Mutating a nanobody against an actinomycete YlxR domain-containing protein

The surface covered by this binder lay on a YlxR domain-containing protein from Actinomycetes. It took in the helix near the C-terminus and the tail beyond it, parts of the neighbouring strands, a short helical turn and the surrounding loops. The binder was a nanobody (VHH) of 116 residues.

Target sequence: MRTCVGCRSRDLRSDLVRLVARTDDGPAGAAQTAVLVVDVRRSLPGRGAWLHPRMRCLELAERRHAFPRALRLRSALDASGVRQFLVGLGAE

Starting nanobody: QLQLVESGGGLVQAGGSMRLSCAASGTSDDYIMGWHRQAPGKQRELVAKIYGNFTRYDDSVKGRFTISRDNTKNTVYLQMNSLKVEDTAVYYCAALNVNGGADSYWGQGTQVTVSS

Structure prediction before any mutation:
């Protein structure tokens, strides 16, 4: 069981996706923004956040600033990859 | 590199049922798995997708088709009920990397022909 950082409901891990932050490896010295990625194999290192794969839950998490808190990050966080994943899955 | 092999296609009468299988050469848990179809002279279109417990269906097949998977066999299924002549197409299995990579993997396709 894990808690969705968007809607705050508990659910089975099989019904949630694990998200982790990775440092952007852009041009030298430009790695200031953490990028939120879907940890498909649940094997990426670091603290994870759990999210229902629904657009509503992503929007709630963004509005509540839940990702920086859950991931214990101080840097700006780019969630565009997670948004693209939800669109590709057809989530509402 | 993931390889996908479809099976189960063939000739079926309208109103009938058929189940397609897509065997993956390795673990498919890490992919959005899907079925697409292409009728003669038309563009390939989405039929259904599955990731974890989440499914999506094209409106034309909702209530008639069910996508599922068996993790122990690395196999994704498409159960097709109440088949219509309009469902006649080559059906392709696809795997999409969830982190937005350009790479997707496709099978060779299996023909489904629905006769009236």
């Amino acid at each position: 069981m894990r808690t969705c950082v968007g809607c705050r409901s508990r659910d089975l891990r099989s019904d949630l996706v694990r998200l982790v932050a990775r440092t952007d490896d852009g041009p030298a010295g430009a790695a200031q923004t953490a990028v939120l990625v879907v940890d498909v194999r649940r094997s990426l290192p670091g603290r994870g956040a759990w999210l229902h794969p629904r657009m509503r839950c992503l929007e709630l998490a963004e509005r509540r600033h839940a990702f920086p808190r859950a991931l214990r990050l101080r840097s700006a966080l780019d969630a565009s990859g997670v948004r693209q994943f939800l669109v590709g899955l057809g989530a509402e | 590199q993931l390889q996908l092999v479809e099976s189960g296609g063939g000739l079926v009468q309208a109103g009938g049922s058929m189940r397609l299988s897509c065997a993956a050469s390795g673990t498919s848990d890490d992919y959005i798995m899907g079925w697409h179809r292409q009728a003669p002279g038309k563009q390939r279109e989405l039929v259904a997708k599955i990731y974890g417990n989440f499914t999506r269906y094209d409106d034309s097949v909702k209530g008639r088709f069910t996508i599922s998977r068996d993790n122990t066999k690395n196999t994704v299924y498409l159960q097709m009920n109440s088949l219509k002549v309009e469902d006649t197409a080559v059906y392709y299995c696809a795997a999409l990397n969830v982190n937005g990579g350009a790479d997707s993997y496709w099978g060779q396709g299996t023909q489904v022909t629905v006769s009236s």

All structures and binding outcomes here were predicted by computer, and none was measured. Each design was made from the best one so far, the incumbent, and compared with it. Numbering runs sequentially along each chain and follows no antibody scheme.

1. K49H replaced a lysine in the nanobody's CDR2. Its contacts were unknown, since the starting design could not be placed reliably on the target. The mutation seemed to diminish predicted affinity. The histidine variant had no dependable pose either, so there were no contacts to explain the result, and the starting design remained the incumbent.

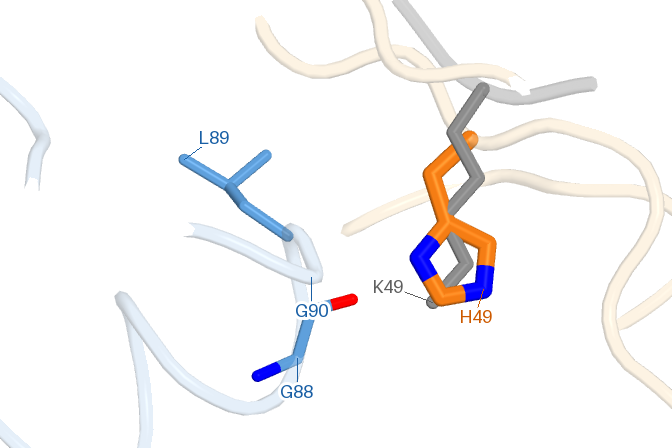
K49H is shown with the old side chain in gray, the new one in orange, and target residues G88, L89 and G90 in blue. Dashes in these pictures mark polar contacts in a single prediction; the discussion ignores those that don't recur across predictions.

2. Y51F removed the hydroxyl from a CDR2 tyrosine whose partners were likewise unknown. Modelled engagement of the target intensified, and this design became the incumbent. The nanobody now took up a well-defined position, with F51 against target V38, V40 and F85. Those side chains are all nonpolar, so the likely explanation was that the patch suited a bare ring better than a hydroxyl that would have to shed water without gaining a partner.

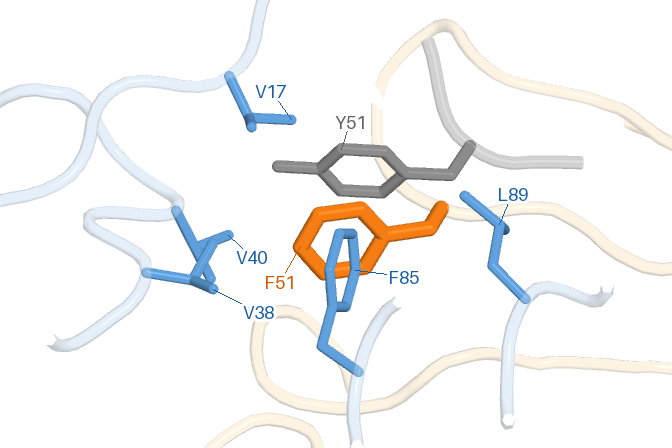
Y51F is shown with target residues V17, V38, V40, F85 and L89.

3. N99Y put a large aromatic residue in CDR3, in place of an asparagine that hydrogen-bonded to the backbone of target V38. Against the incumbent, predicted binding was weaker, and N99 stayed. The variant could not be placed with confidence. Tyrosine was probably too long to reproduce a bond that the short amide made close to the target's strand.

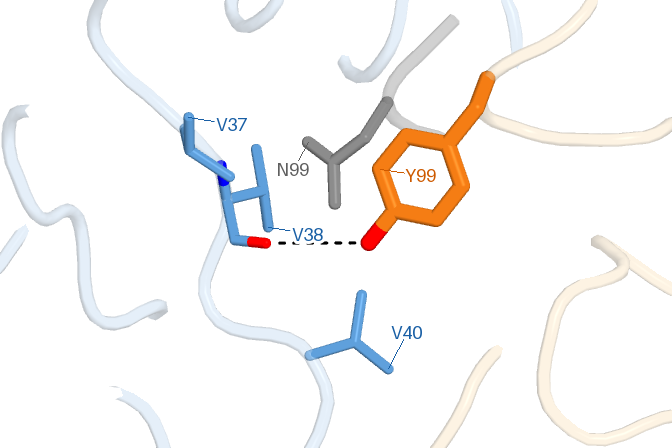
N99Y is shown with target residues V37, V38 and V40.

4. F51H changed the ring that rested on target V38, V40 and F85. It appeared to cut predicted affinity sharply, so F51 was kept. No reliable pose remained. Histidine is smaller and more polar than phenylalanine, and together with the tyrosine result this suggested that the patch favored a nonpolar ring over one carrying hydrogen-bonding groups.

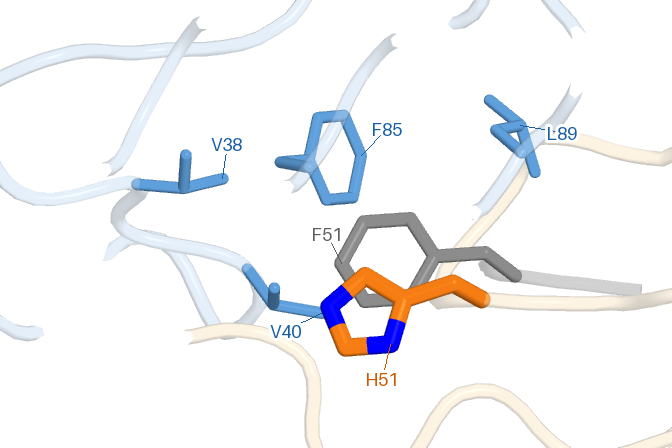
F51H is shown with target residues V38, V40, F85 and L89.

5. F54V shrank a CDR2 side chain that lay across target D15, L16, V17 and P53. Computed engagement of the target waned, and the incumbent stood. The binding geometry became uncertain. Valine is still hydrophobic, but it presumably lacked the reach and flat face needed to span that stretch of surface.

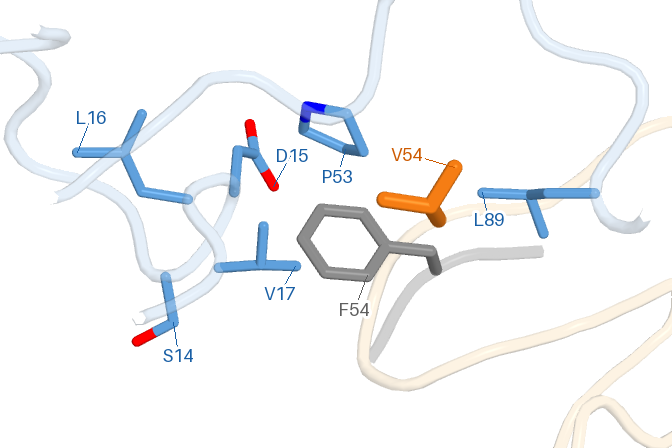
F54V is shown with target residues S14, D15, L16, V17, P53 and L89.

6. K49V replaced the lysine that, in the incumbent, hydrogen-bonded to the backbone of target G88 and leaned on target L89. Compared with the incumbent, modelled binding was stronger, and V49 was carried forward with F51. Valine gave up the hydrogen bond but kept the contact with L89. A compact nonpolar group beside that leucine may have been worth more than a bond that required partly desolvating a charge.

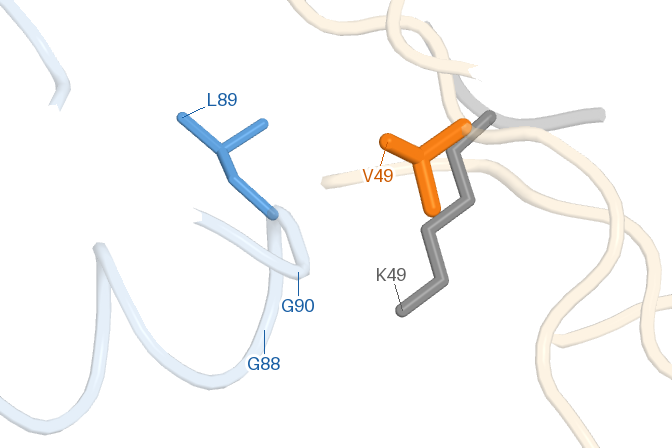
K49V is shown with target residues G88, L89 and G90.

7. N99G removed the side chain of the CDR3 residue bonded to the backbone of target V38. This seemed to lower predicted affinity, and the mutation was dropped. The variant had no trustworthy pose. Glycine offers little contact surface and may also have loosened the loop. With both a larger and a smaller replacement faring worse, asparagine's particular size and polarity appeared to matter.

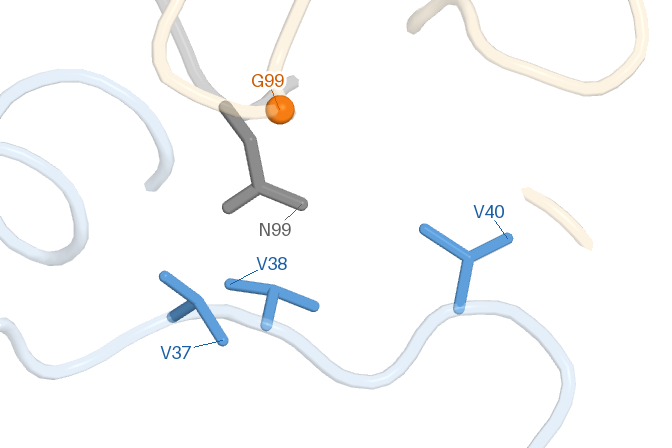
N99G, laid onto the earlier design's pose, is shown with target residues V37, V38 and V40.

8. R56K exchanged one positive residue for another at a CDR2 position touching target A91. Predicted engagement persisted more or less unchanged, and the incumbent kept R56. The lysine lay against target G90 and formed a salt bridge with the target's last residue, E92. An ion pair at a chain end, probably mobile and well hydrated, may have done no more than make up for the arginine's contact.

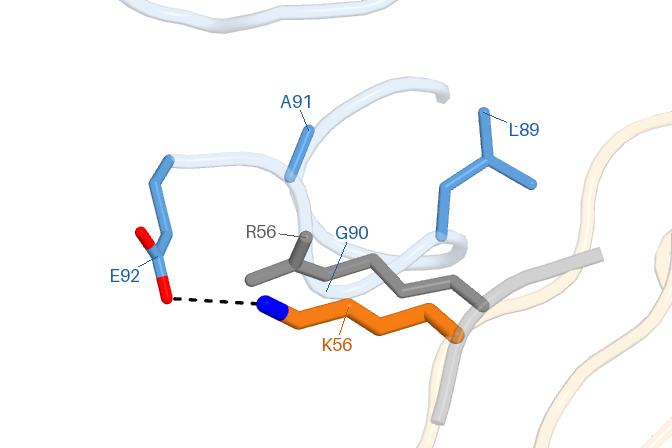
R56K is shown with target residues L89, G90, A91 and E92.

9. F51I and F54Y were made together. F51 had been touching target V40 and F85, while F54 covered target D15, L16, V17 and P53. Relative to the incumbent, the pair was computed to bind more weakly, and both phenylalanines stayed. The complex was no longer well defined. Isoleucine may have fitted poorly where a flat ring had been, or the new hydroxyl may have been awkward to bury, but this design could not separate the two.

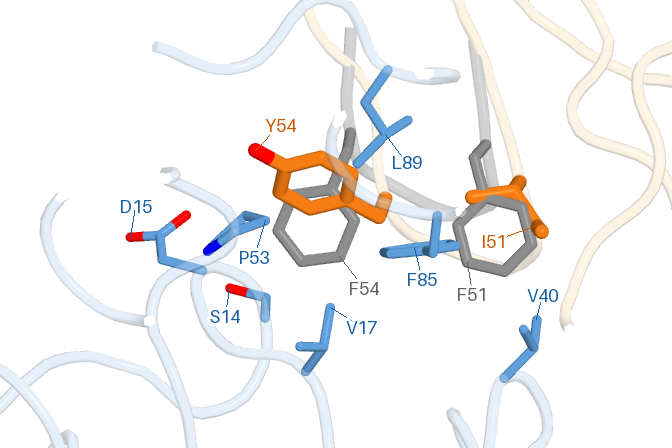
F51I and F54Y are shown with target residues S14, D15, V17, V40, P53, F85 and L89.

10. D30S and R56Y altered a CDR1 aspartate that formed a salt bridge with target R41, and the CDR2 arginine next to target A91. Together they seemed to reduce predicted affinity greatly, and neither was kept. No convincing pose emerged. Serine could not supply the charge that paired with R41, which was a plausible cause, although a bulky tyrosine near the target's tail could also have been responsible.

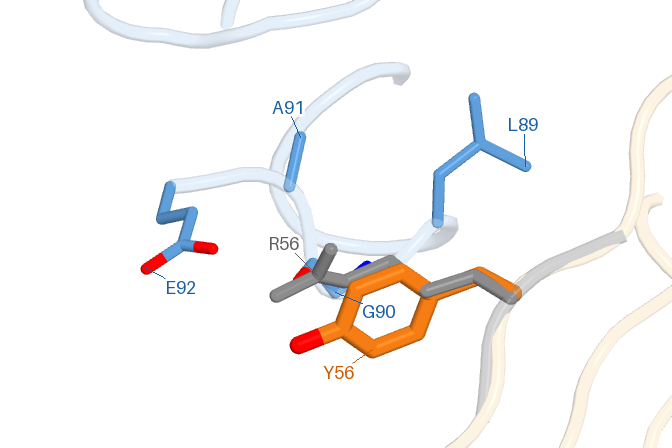
R56Y, laid onto the earlier design's pose, is shown with target residues L89, G90, A91 and E92.

11. I32F and F54I traded aliphatic and aromatic character between two sites. I32, in CDR1, had sat against target F85, G88 and L89, and F54 against target D15, L16, V17 and P53. Modelled engagement fell away steeply, leaving the incumbent in place. The variant's position on the target was unresolved. A ring at 32 might have crowded the helix, and losing the ring at 54 echoed F54V, but their shares of the loss were unknown.

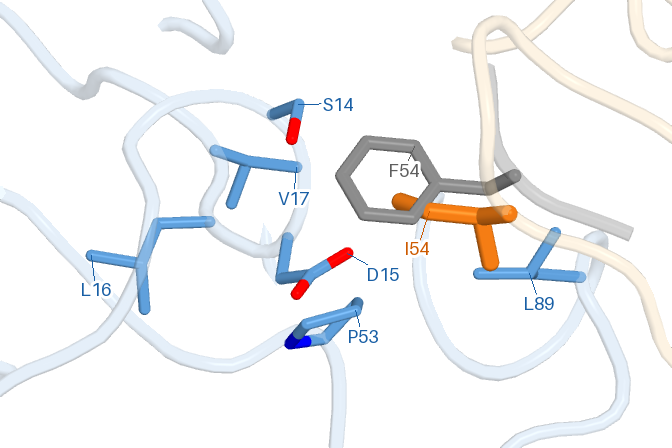
F54I is shown with target residues S14, D15, L16, V17, P53 and L89.

12. G52R added a long, charged side chain at a CDR2 position that had made no lasting contact with the target. Set against the incumbent, predicted binding was stronger, so R52 joined V49 and F51. The arginine hydrogen-bonded to the backbone of target L16 and V40, and the nanobody's adjacent N53 gained a hydrogen bond to the backbone of target S14. These bonds apparently outweighed any repulsion from target R42, whose positive charge lay near the new one.

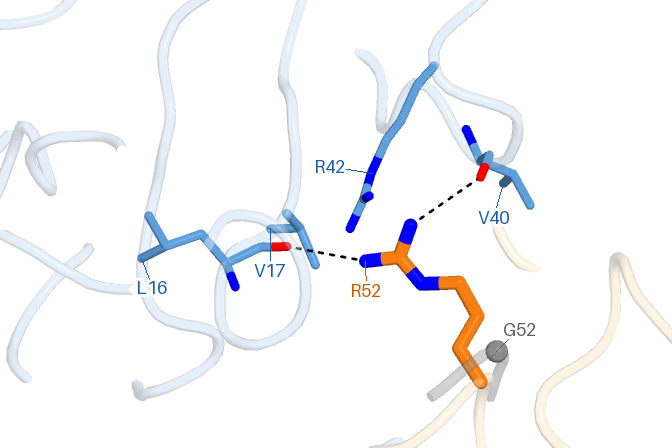
G52R is shown with target residues L16, V17, V40 and R42.

13. V49K put lysine back where valine had been resting on target L89. The reversion seemed to diminish computed affinity, and V49 was retained. Lysine recovered its hydrogen bond to the backbone of target G88 but did not pack against L89. This agreed with the earlier comparison and again suggested that nonpolar contact served this position better than a charged hydrogen-bond donor.

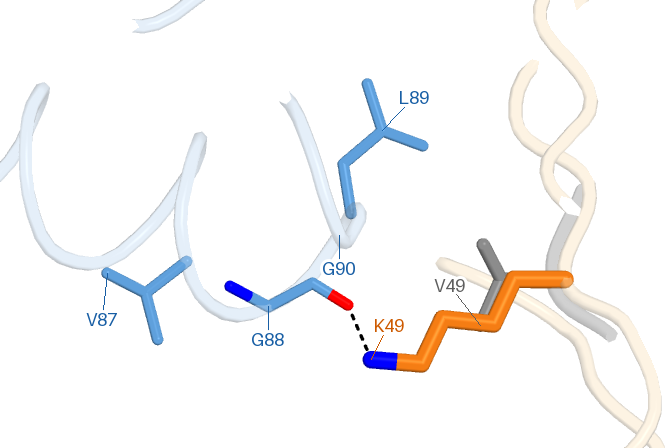
V49K is shown with target residues V87, G88, L89 and G90.

14. I32Y enlarged the CDR1 residue nestled against target F85, G88 and L89. Predicted engagement waned drastically, and I32 stayed. The nanobody could no longer be positioned reliably. A glycine such as G88 leaves a shallow hollow on a helix face, which probably accommodated isoleucine but not a long, rigid ring. By that reasoning, I32F could also have contributed to the loss in design 11.

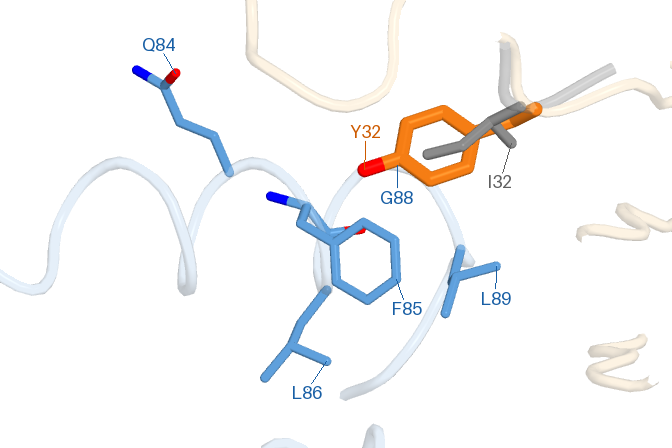
I32Y is shown with target residues Q84, F85, L86, G88 and L89.

15. G100N and G101A replaced consecutive CDR3 glycines, neither of which had touched the target consistently. Versus the incumbent, modelled binding was far stronger, and both mutations were carried forward. N100 still had no stable partner and A101 only grazed target Q84, so the contacts did not explain so large a gain. Replacing flexible glycines may have steadied the loop bearing V98 and N99, but neither mutation was tested alone.

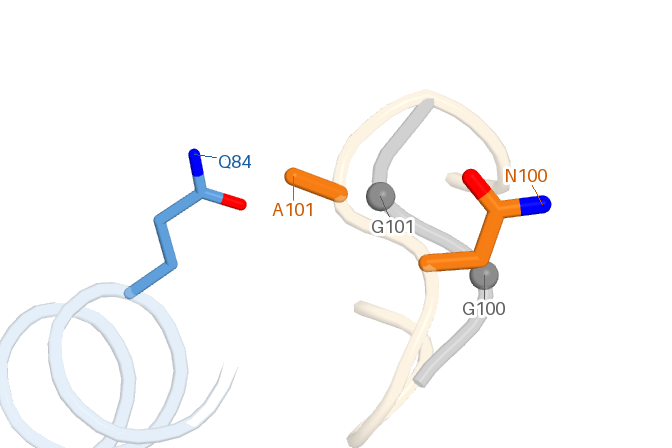
G100N and G101A are shown with target residue Q84.

16. S28I introduced a branched hydrophobic residue at a CDR1 position with no persistent target contact. It seemed to weaken predicted affinity, and S28 was kept. Isoleucine found no steady partner either, while N99 in CDR3 lost its packing against target V37 and V38. The effect was probably indirect, perhaps a shift in CDR1 that was passed on to CDR3.

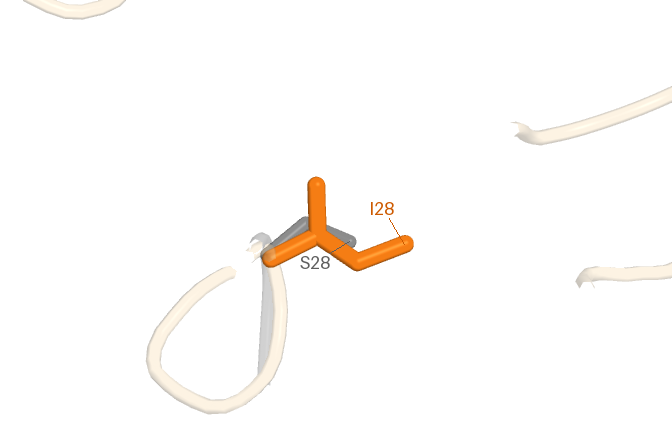
S28I is shown with no target residue near enough to be drawn.

The best design overall was design 15, which carried K49V, Y51F, G52R, G100N and G101A. It was predicted to bind far better than the starting nanobody, and its interface was modelled with confidence.

Final nanobody: QLQLVESGGGLVQAGGSMRLSCAASGTSDDYIMGWHRQAPGKQRELVAVIFRNFTRYDDSVKGRFTISRDNTKNTVYLQMNSLKVEDTAVYYCAALNVNNAADSYWGQGTQVTVSS

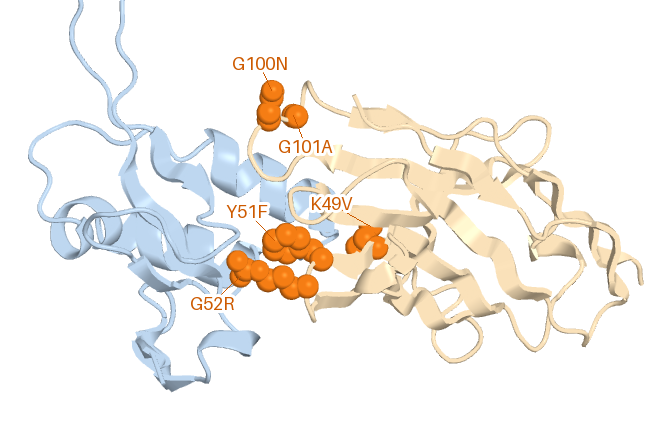
The whole final complex is shown with the target in pale blue, the nanobody in pale orange, and the side chains that differ from the start as orange spheres.

Taken together, the predictions favored a binder that met this target's hydrophobic surface with closely fitted nonpolar side chains. That meant phenylalanine at 51 against target V40 and F85, and another at 54 across target D15, L16, V17, P53 and L89. Compact aliphatic residues suited the helix, with I32 on target F85, G88 and L89, and V49 on target L89. The nanobody's V98, which was never varied, added packing against target V38, V40 and F85.

Around that core, the favored design used polar residues to reach the target's backbone: N99 to V38, N53 to S14, and R56 to P53, although lysine had done about as well at 56 in an earlier background. D30 supplied a negative charge opposite target R41. Arginine was preferred to glycine at 52, even though its backbone bonds did not persist in the final model, and the N100 and A101 pair was much preferred to two glycines. The predictions argued against polar rings at 51, a bulky aromatic at 32, a small side chain at 54, lysine or histidine at 49, tyrosine or glycine at 99, isoleucine at 28, and the combination of D30S with R56Y.